# Minibinder replacements against an Elsinoaceae cupin

Target, a cupin type-2 domain-containing protein from Elsinoaceae: MFEIYLISMLRTLLATITLCLQKAQHSLETLLHQKQANQCPQQTQSRILTAAYIDAQGLETFPPGSNNEVYWRTLISRGRTPTDSLTVGKATLPPLKGLLCPHRHAQAEVYHILSGKGLVTLGNDEHIVAAGDVVYIPGDERHGIRNSSDKEELAWMYYFACDGFEDVKYRF

Starting minibinder, 70 residues: MRWYEVKLYRGDKQVEYYVWLSNNEPRWIIFDGKVVKIQIESDDDDGKVKVKAVDEDGDEYKVEDSEIED

A model of the two together, with the target as the first chain:
Amino acid sequence: MFEIYLISMLRTLLATITLCLQKAQHSLETLLHQKQANQCPQQTQSRILTAAYIDAQGLETFPPGSNNEVYWRTLISRGRTPTDSLTVGKATLPPLKGLLCPHRHAQAEVYHILSGKGLVTLGNDEHIVAAGDVVYIPGDERHGIRNSSDKEELAWMYYFACDGFEDVKYRF
Amino acid sequence: MRWYEVKLYRGDKQVEYYVWLSNNEPRWIIFDGKVVKIQIESDDDDGKVKVKAVDEDGDEYKVEDSEIED
């Protein structure tokens, strides 16, 4: 008699605890979904772009027949990630013919060399660059970069002090 | 000028790009070893817009696109 009532009370308590845990899990999942839904392209929000995600993105290039042989991914820019004054991408130059011709634009820019080696033009002079190097380029300064390897890709991150890559007008 | 999320398909392969496009200002991407021209085409006065993707051999690709509001 007493043992039957105890087992019944314990079963009721367990069911109550299970229901409370299920409700708490549902409330947490709902809050997480609402947080994700409140992340919209119209407002700046912090983001992490993983290396795997970046590597899965397609490459952009210049029109056929240009003298450039450079490929890039736009990572942070108006349209992709709402931003406040930073535009970020990753660029590559293939071996042998990899070249971004000397040019200018109004925005200051930074290169951070990730891998490979090459030659950066600043004004009328070329400078050797390699992995780990940082290149600061003031607004309107003539600059370009070419791969100096016949075997290795040259890769770098680029950063513009502006809201969108479409704002950068290249003057060759 | 507007930003688009663009997905391209070729057989069982797909790739996603974020690009800005405007009338008569195409963009070029690399897909499956080929250069692909991406551009918008206006479809008459009702303002419908279609994103079109054509490679260097003239082959047209299946496109799914979403305009991104700024």

The site has two parts. In one, the binder's third strand pairs with a target loop through backbone hydrogen bonds to target L59 and T61. In the other, aromatic side chains from the binder's first two strands meet the target's R78–R80 loop and the helix carrying target E166.

The structures here are computed, and every statement about binding rests on a prediction, not a measurement. Each mutant is built from and compared with the parent sequence, meaning the best design so far. All replacements are in the binder.

## 1. D70->Q

D70, the binder's C-terminal residue, has no steady contact with the target. With glutamine there, computed binding is about the same, and the parent sequence stays. Q70 hydrogen-bonds to the backbone of target G79, but a bond from a flexible chain end may be worth little.

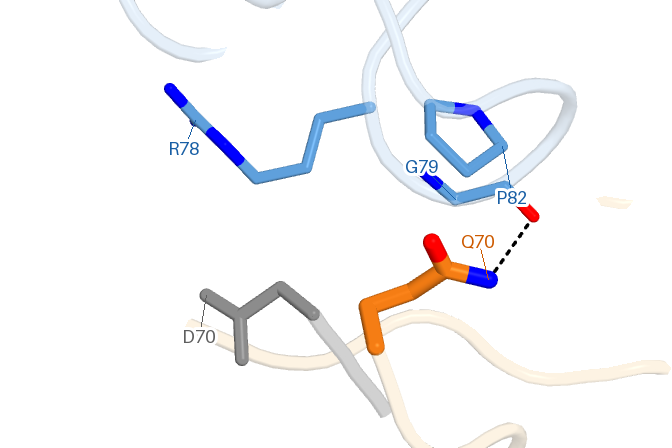
D70->Q near target R78, G79 and P82, with the old side chain gray, the new one orange and target residues blue. These views use one predicted model apiece and draw its polar contacts as dashes; a bond that most other predictions lack is treated as absent in the text.

## 2. Y18->F + W20->P

On the binder's second strand, Y18 rests against target R80 and W20 against target E166. Predicted affinity falls, and the pair is dropped. The mutant cannot be placed reliably on the target. Proline lacks a backbone NH and fits strands poorly, which makes it the likelier cause, though the replacements are not separated.

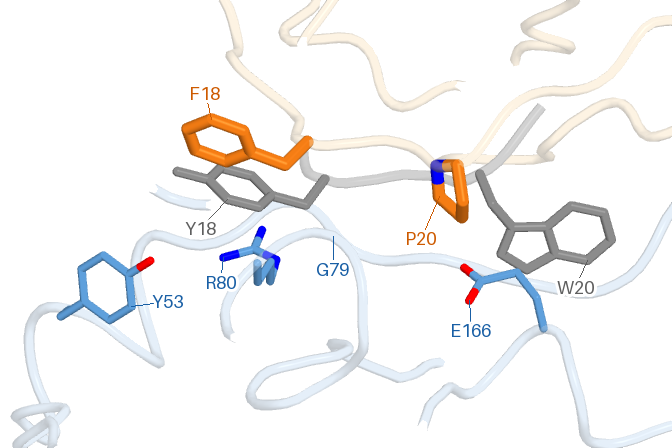
Y18->F + W20->P with target Y53, G79, R80 and E166.

## 3. R27->E + W28->F

Binder R27 forms a salt bridge with target E60. Its neighbor W28 pairs with the backbone of target T61 and lies along target T61–P64. Computed binding goes down sharply, so neither replacement is kept. No dependable pose emerges. Glutamate could repel target E60, and phenylalanine offers the loop less surface; either may contribute.

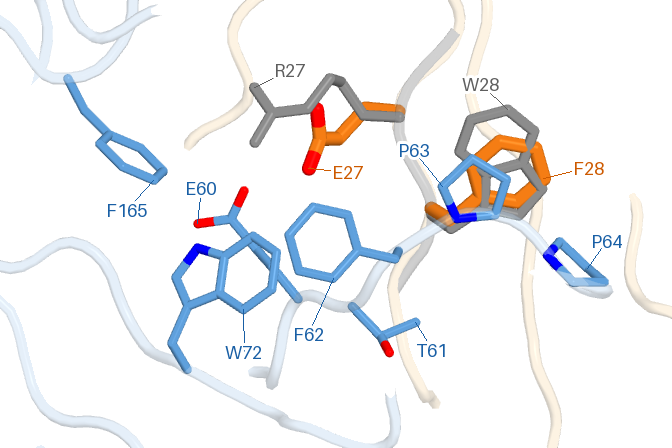
R27->E + W28->F laid onto the earlier pose, with target E60–P64, W72 and F165.

## 4. I38->L

I38 sits on the binder's fourth strand and makes no lasting target contact. Predicted affinity rises, and this mutant becomes the parent sequence.

L38 does not engage the target either. Elsewhere, binder W3 gains contact with target T74 and binder V19 with target E60, while binder R27 loses its salt bridge. Leucine may adjust the binder's own packing, but no direct contact explains the gain.

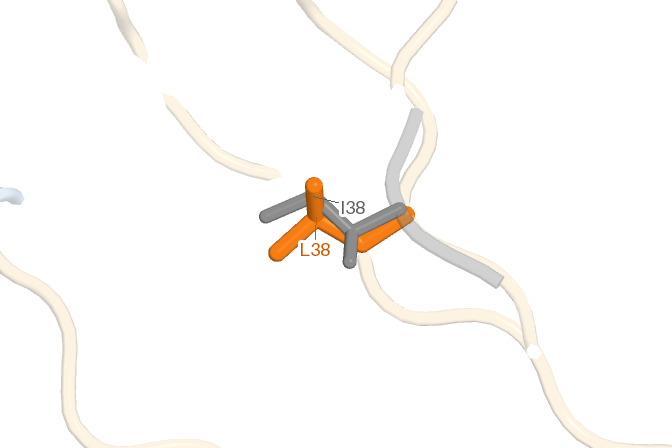
I38->L, with no target residue near enough to draw.

## 5. I29->V

In the binder's pairing strand, I29 touches target L59 and E60. Computed binding holds level, and isoleucine stays. Valine, one carbon smaller, keeps target E60 but no longer reaches target L59, which suggests that this particular contact adds little.

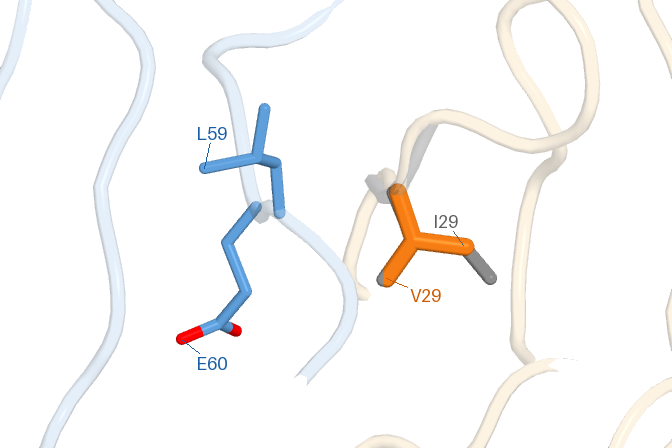
I29->V beside target L59 and E60.

## 6. Y17->F + I30->D

Binder Y17 lies against target G58 and L59. Binder I30 bonds to the backbone of target L59 and nestles among target L59, T61 and Y71. The pair lowers predicted affinity and is set aside.

F17 keeps tyrosine's contacts. D30 keeps the backbone bond but packs only against target Y71, while binder V35 picks up target T61. A charge in this largely nonpolar patch is the probable cost, although a role for the lost hydroxyl at 17 cannot be excluded.

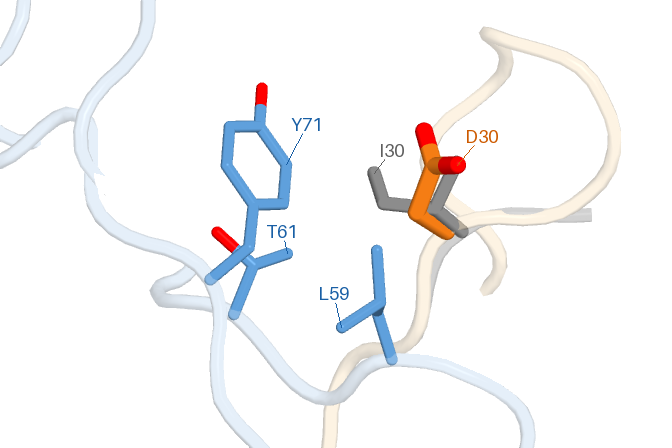
I30->D among target L59, T61 and Y71.

## 7. Y18->F + W28->Y

Binder Y18 contacts target R80, and binder W28 covers target T61–P64. Computed binding goes up, and both replacements enter the parent sequence.

F18 touches target T74 and G79 as well as R80. Y28 preserves tryptophan's contacts and backbone bond, and binder V35 adds target T61. Losing the hydroxyl may let ring 18 settle closer, but neither replacement can be credited alone. The result also strengthens the suspicion of proline in mutant 2.

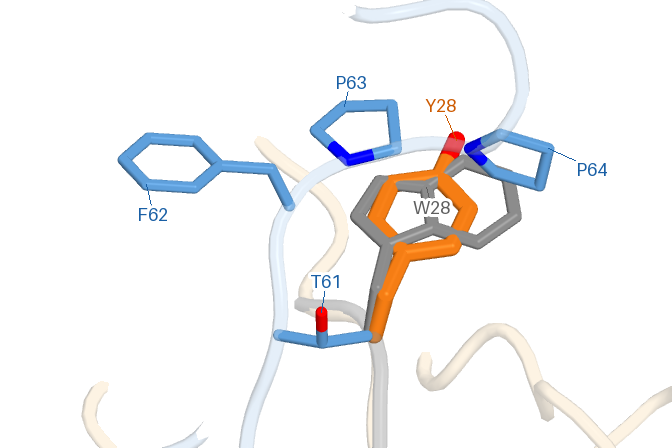
W28->Y with target T61–P64, the old binder laid onto the new pose.

## 8. W3->F + F18->L

W3, on the binder's first strand, spans target T74, S77, R78, G79, F165 and E166, and hydrogen-bonds to target E166 and the backbone of target R78. Binder F18 meets target T74, G79 and R80. Predicted affinity falls steeply; the parent sequence stands.

F3 touches only target R78 and G79. L18 retains only target R80, adding a backbone hydrogen bond to it. Contacts between the binder's second strand and target G58–E60 are also lost, though binder M1 and R27 regain theirs. The smaller side chains probably underfill the site, and phenylalanine has no counterpart to the indole NH.

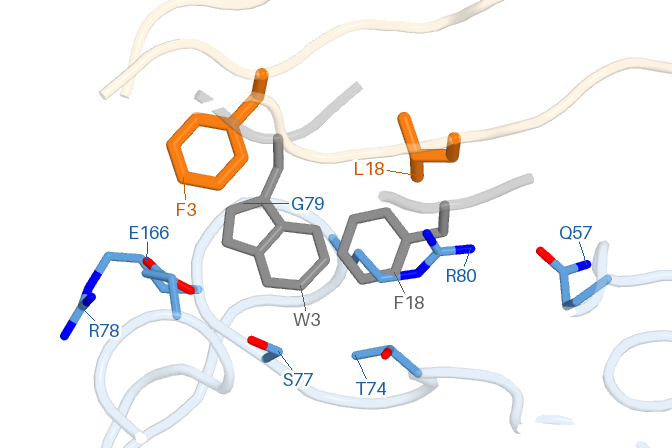
W3->F + F18->L with target Q57, T74, S77–R80 and E166.

## 9. Y17->M + Y28->F

These binder tyrosines lie along the same target loop, Y17 at target G58 and L59, and Y28 at target T61–P64. Computed binding goes down a long way, and both tyrosines stay.

The binder shifts. M17 trades target L59 for E60, and binder F18 leaves target T74 and G79, while F28 keeps its loop contacts. Either the missing ring at 17 or the missing polar group at 28 could be responsible.

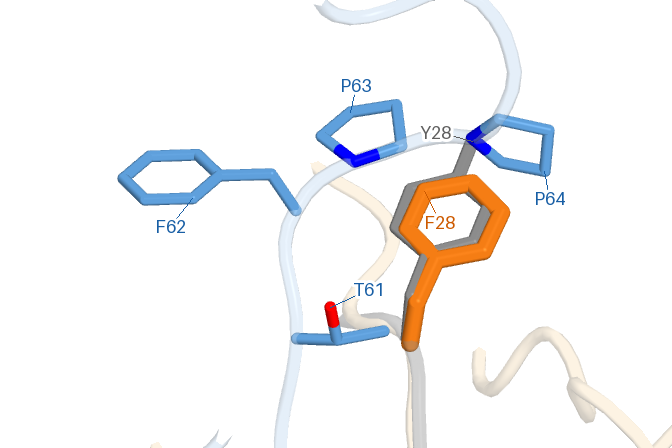
Y28->F alongside target T61, F62, P63 and P64.

## 10. Q14->H

Q14, on the binder's second strand, has no stable partner on the target. Predicted affinity falls markedly, and glutamine is retained. H14 has no such partner either, but binder W3 loses target F165 and binder I29 loses target L59. These small changes do not explain so large an effect.

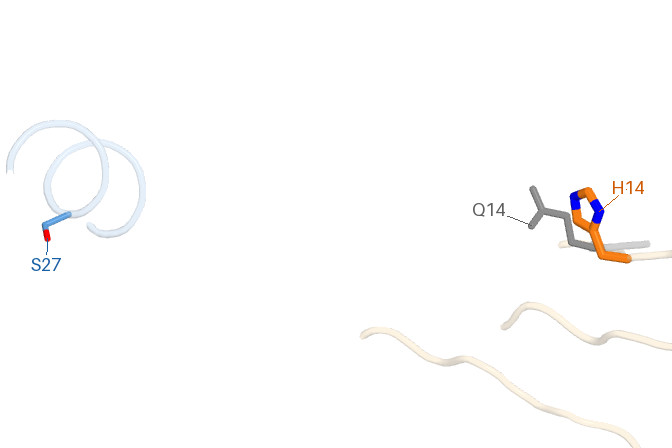
Q14->H with target S27.

## 11. I30->L + D70->Q

Binder I30 sits against target L59, T61 and Y71, while binder D70 now just grazes target P41 and R78. Together the replacements raise predicted affinity, giving a new parent sequence.

L30 keeps the backbone bond and the packing with target L59 and Y71, and Q70 leans on target R78. Binder M1 regains target E166, and binder R27 its salt bridge to target E60. Since D70->Q alone is neutral in mutant 1, leucine's shape may matter more, but that comparison involves a different parent sequence.

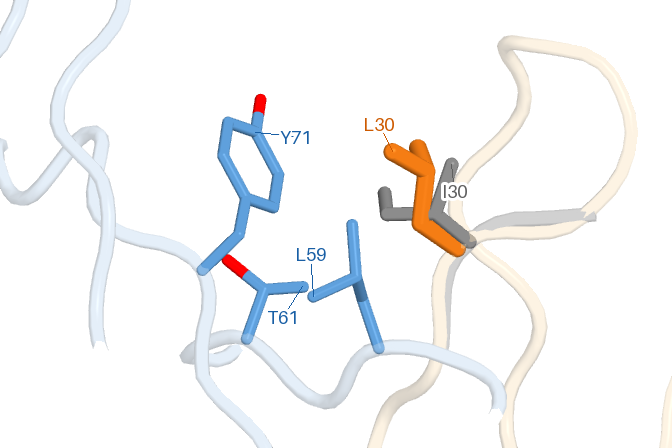
I30->L among target L59, T61 and Y71.

## 12. I29->V

In the updated parent sequence, binder I29 still touches target L59 and E60. Valine leaves computed binding essentially unchanged and is not adopted. As in mutant 5, it gives up only target L59, so either β-branched side chain appears to serve.

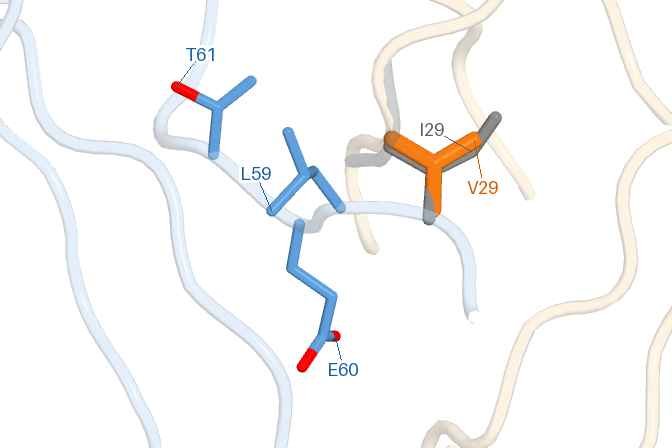
I29->V with target L59, E60 and T61.

## 13. I29->V + E69->V

Binder I29 contacts target L59 and E60, and E69 in the binder's tail brushes target Q42. Predicted affinity falls, and the mutant is discarded.

V29 touches only target E60, V69 has no steady contact, and binder M1 loses target E166. Because I29->V alone is neutral in this parent sequence, the cost points to E69->V or the combination. A charged side chain may suit the tail better than a nonpolar one.

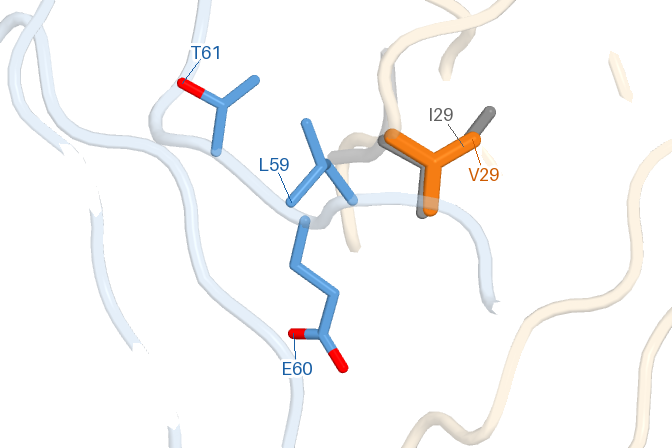
I29->V next to target L59, E60 and T61.

## 14. F18->W

Binder F18 fits against target T74, G79 and R80. With tryptophan, computed binding goes down heavily, so phenylalanine remains. W18 holds only target R80; elsewhere, binder I29 loses target L59 and binder Q70 bonds to the backbone of target G79. The indole is probably too bulky to sit where the phenyl ring does.

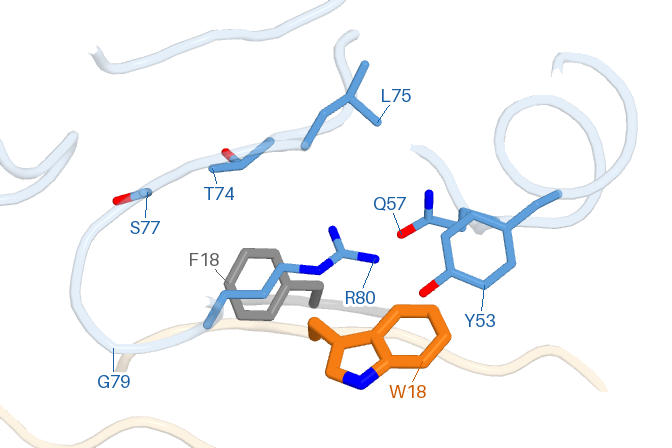
F18->W with target Y53, Q57, T74, L75, S77, G79 and R80.

## 15. F18->E

Glutamate replaces the same binder ring, which contacts target T74, G79 and R80. A large fall in predicted affinity follows, and the parent sequence is unchanged.

E18 forms a salt bridge with target R80 and a hydrogen bond with target Y53. However, the pose moves, and binder W3 leaves target T74, S77 and R78 for new contacts at target G79 and R80. The polar bonds apparently cannot make up for the disrupted aromatic packing.

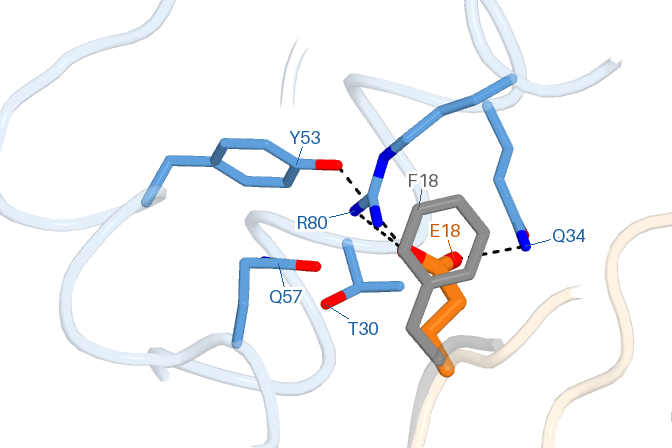
F18->E with target T30, Q34, Y53, Q57 and R80, the old binder laid onto the new pose.

## 16. V15->T + L30->K

Binder V15 skims target A56 and G58, and binder L30 rests on target L59 and Y71. Computed binding goes far down, and neither replacement is carried forward.

T15 remains at the fringe. K30 keeps the backbone bond and both touches and hydrogen-bonds to target Y71, but stops packing against target L59. Binder W3 also loses target T74 and F165. As in mutant 6, charge at position 30 is the likely problem, though it is not isolated.

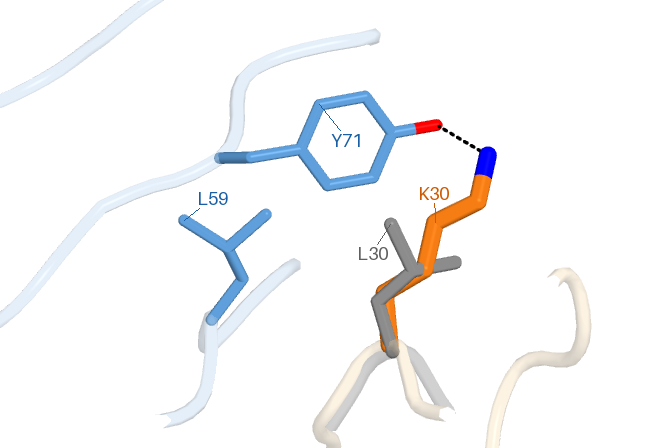
L30->K beside target L59 and Y71.

## What this target wants

The best design is mutant 11, which carries Y18->F + W28->Y + I30->L + I38->L + D70->Q. Its predicted affinity is far above that of the starting design.

Final sequence: MRWYEVKLYRGDKQVEYFVWLSNNEPRYILFDGKVVKLQIESDDDDGKVKVKAVDEDGDEYKVEDSEIEQ

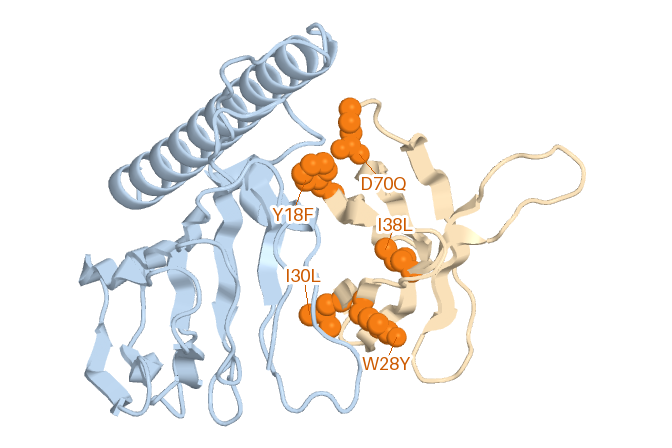
The whole final complex, with the target pale blue, the binder pale orange and side chains that differ from the start as orange spheres.

Along the target's G58–P64 loop, the predictions favor backbone pairing from binder residues 16, 28 and 30, supported by aromatic and aliphatic side chains. The preferred binder has tyrosines at 17 and 28, isoleucine or valine at 29, and leucine at 30 against target L59 and Y71. The salt bridge from binder R27 to target E60 comes and goes without tracking computed binding.

Between the target's S77–R80 loop and its F165–E166 helix segment, the predictions favor binder W3, which supplies both broad packing and hydrogen bonds, with binder W20 also against the helix. Binder position 18 does best as phenylalanine, reaching target T74, G79 and R80. Outside the main contacts, binder L38 and Q14 are preferred for unclear reasons.

The predictions argue directly against tryptophan or glutamate at binder position 18 and histidine at 14. Less certainly, since the evidence comes from paired replacements, they disfavor charge at 30, proline at 20, valine at 69, glutamate at 27, phenylalanine at 3 or 28, and loss of the ring at 17 or 18.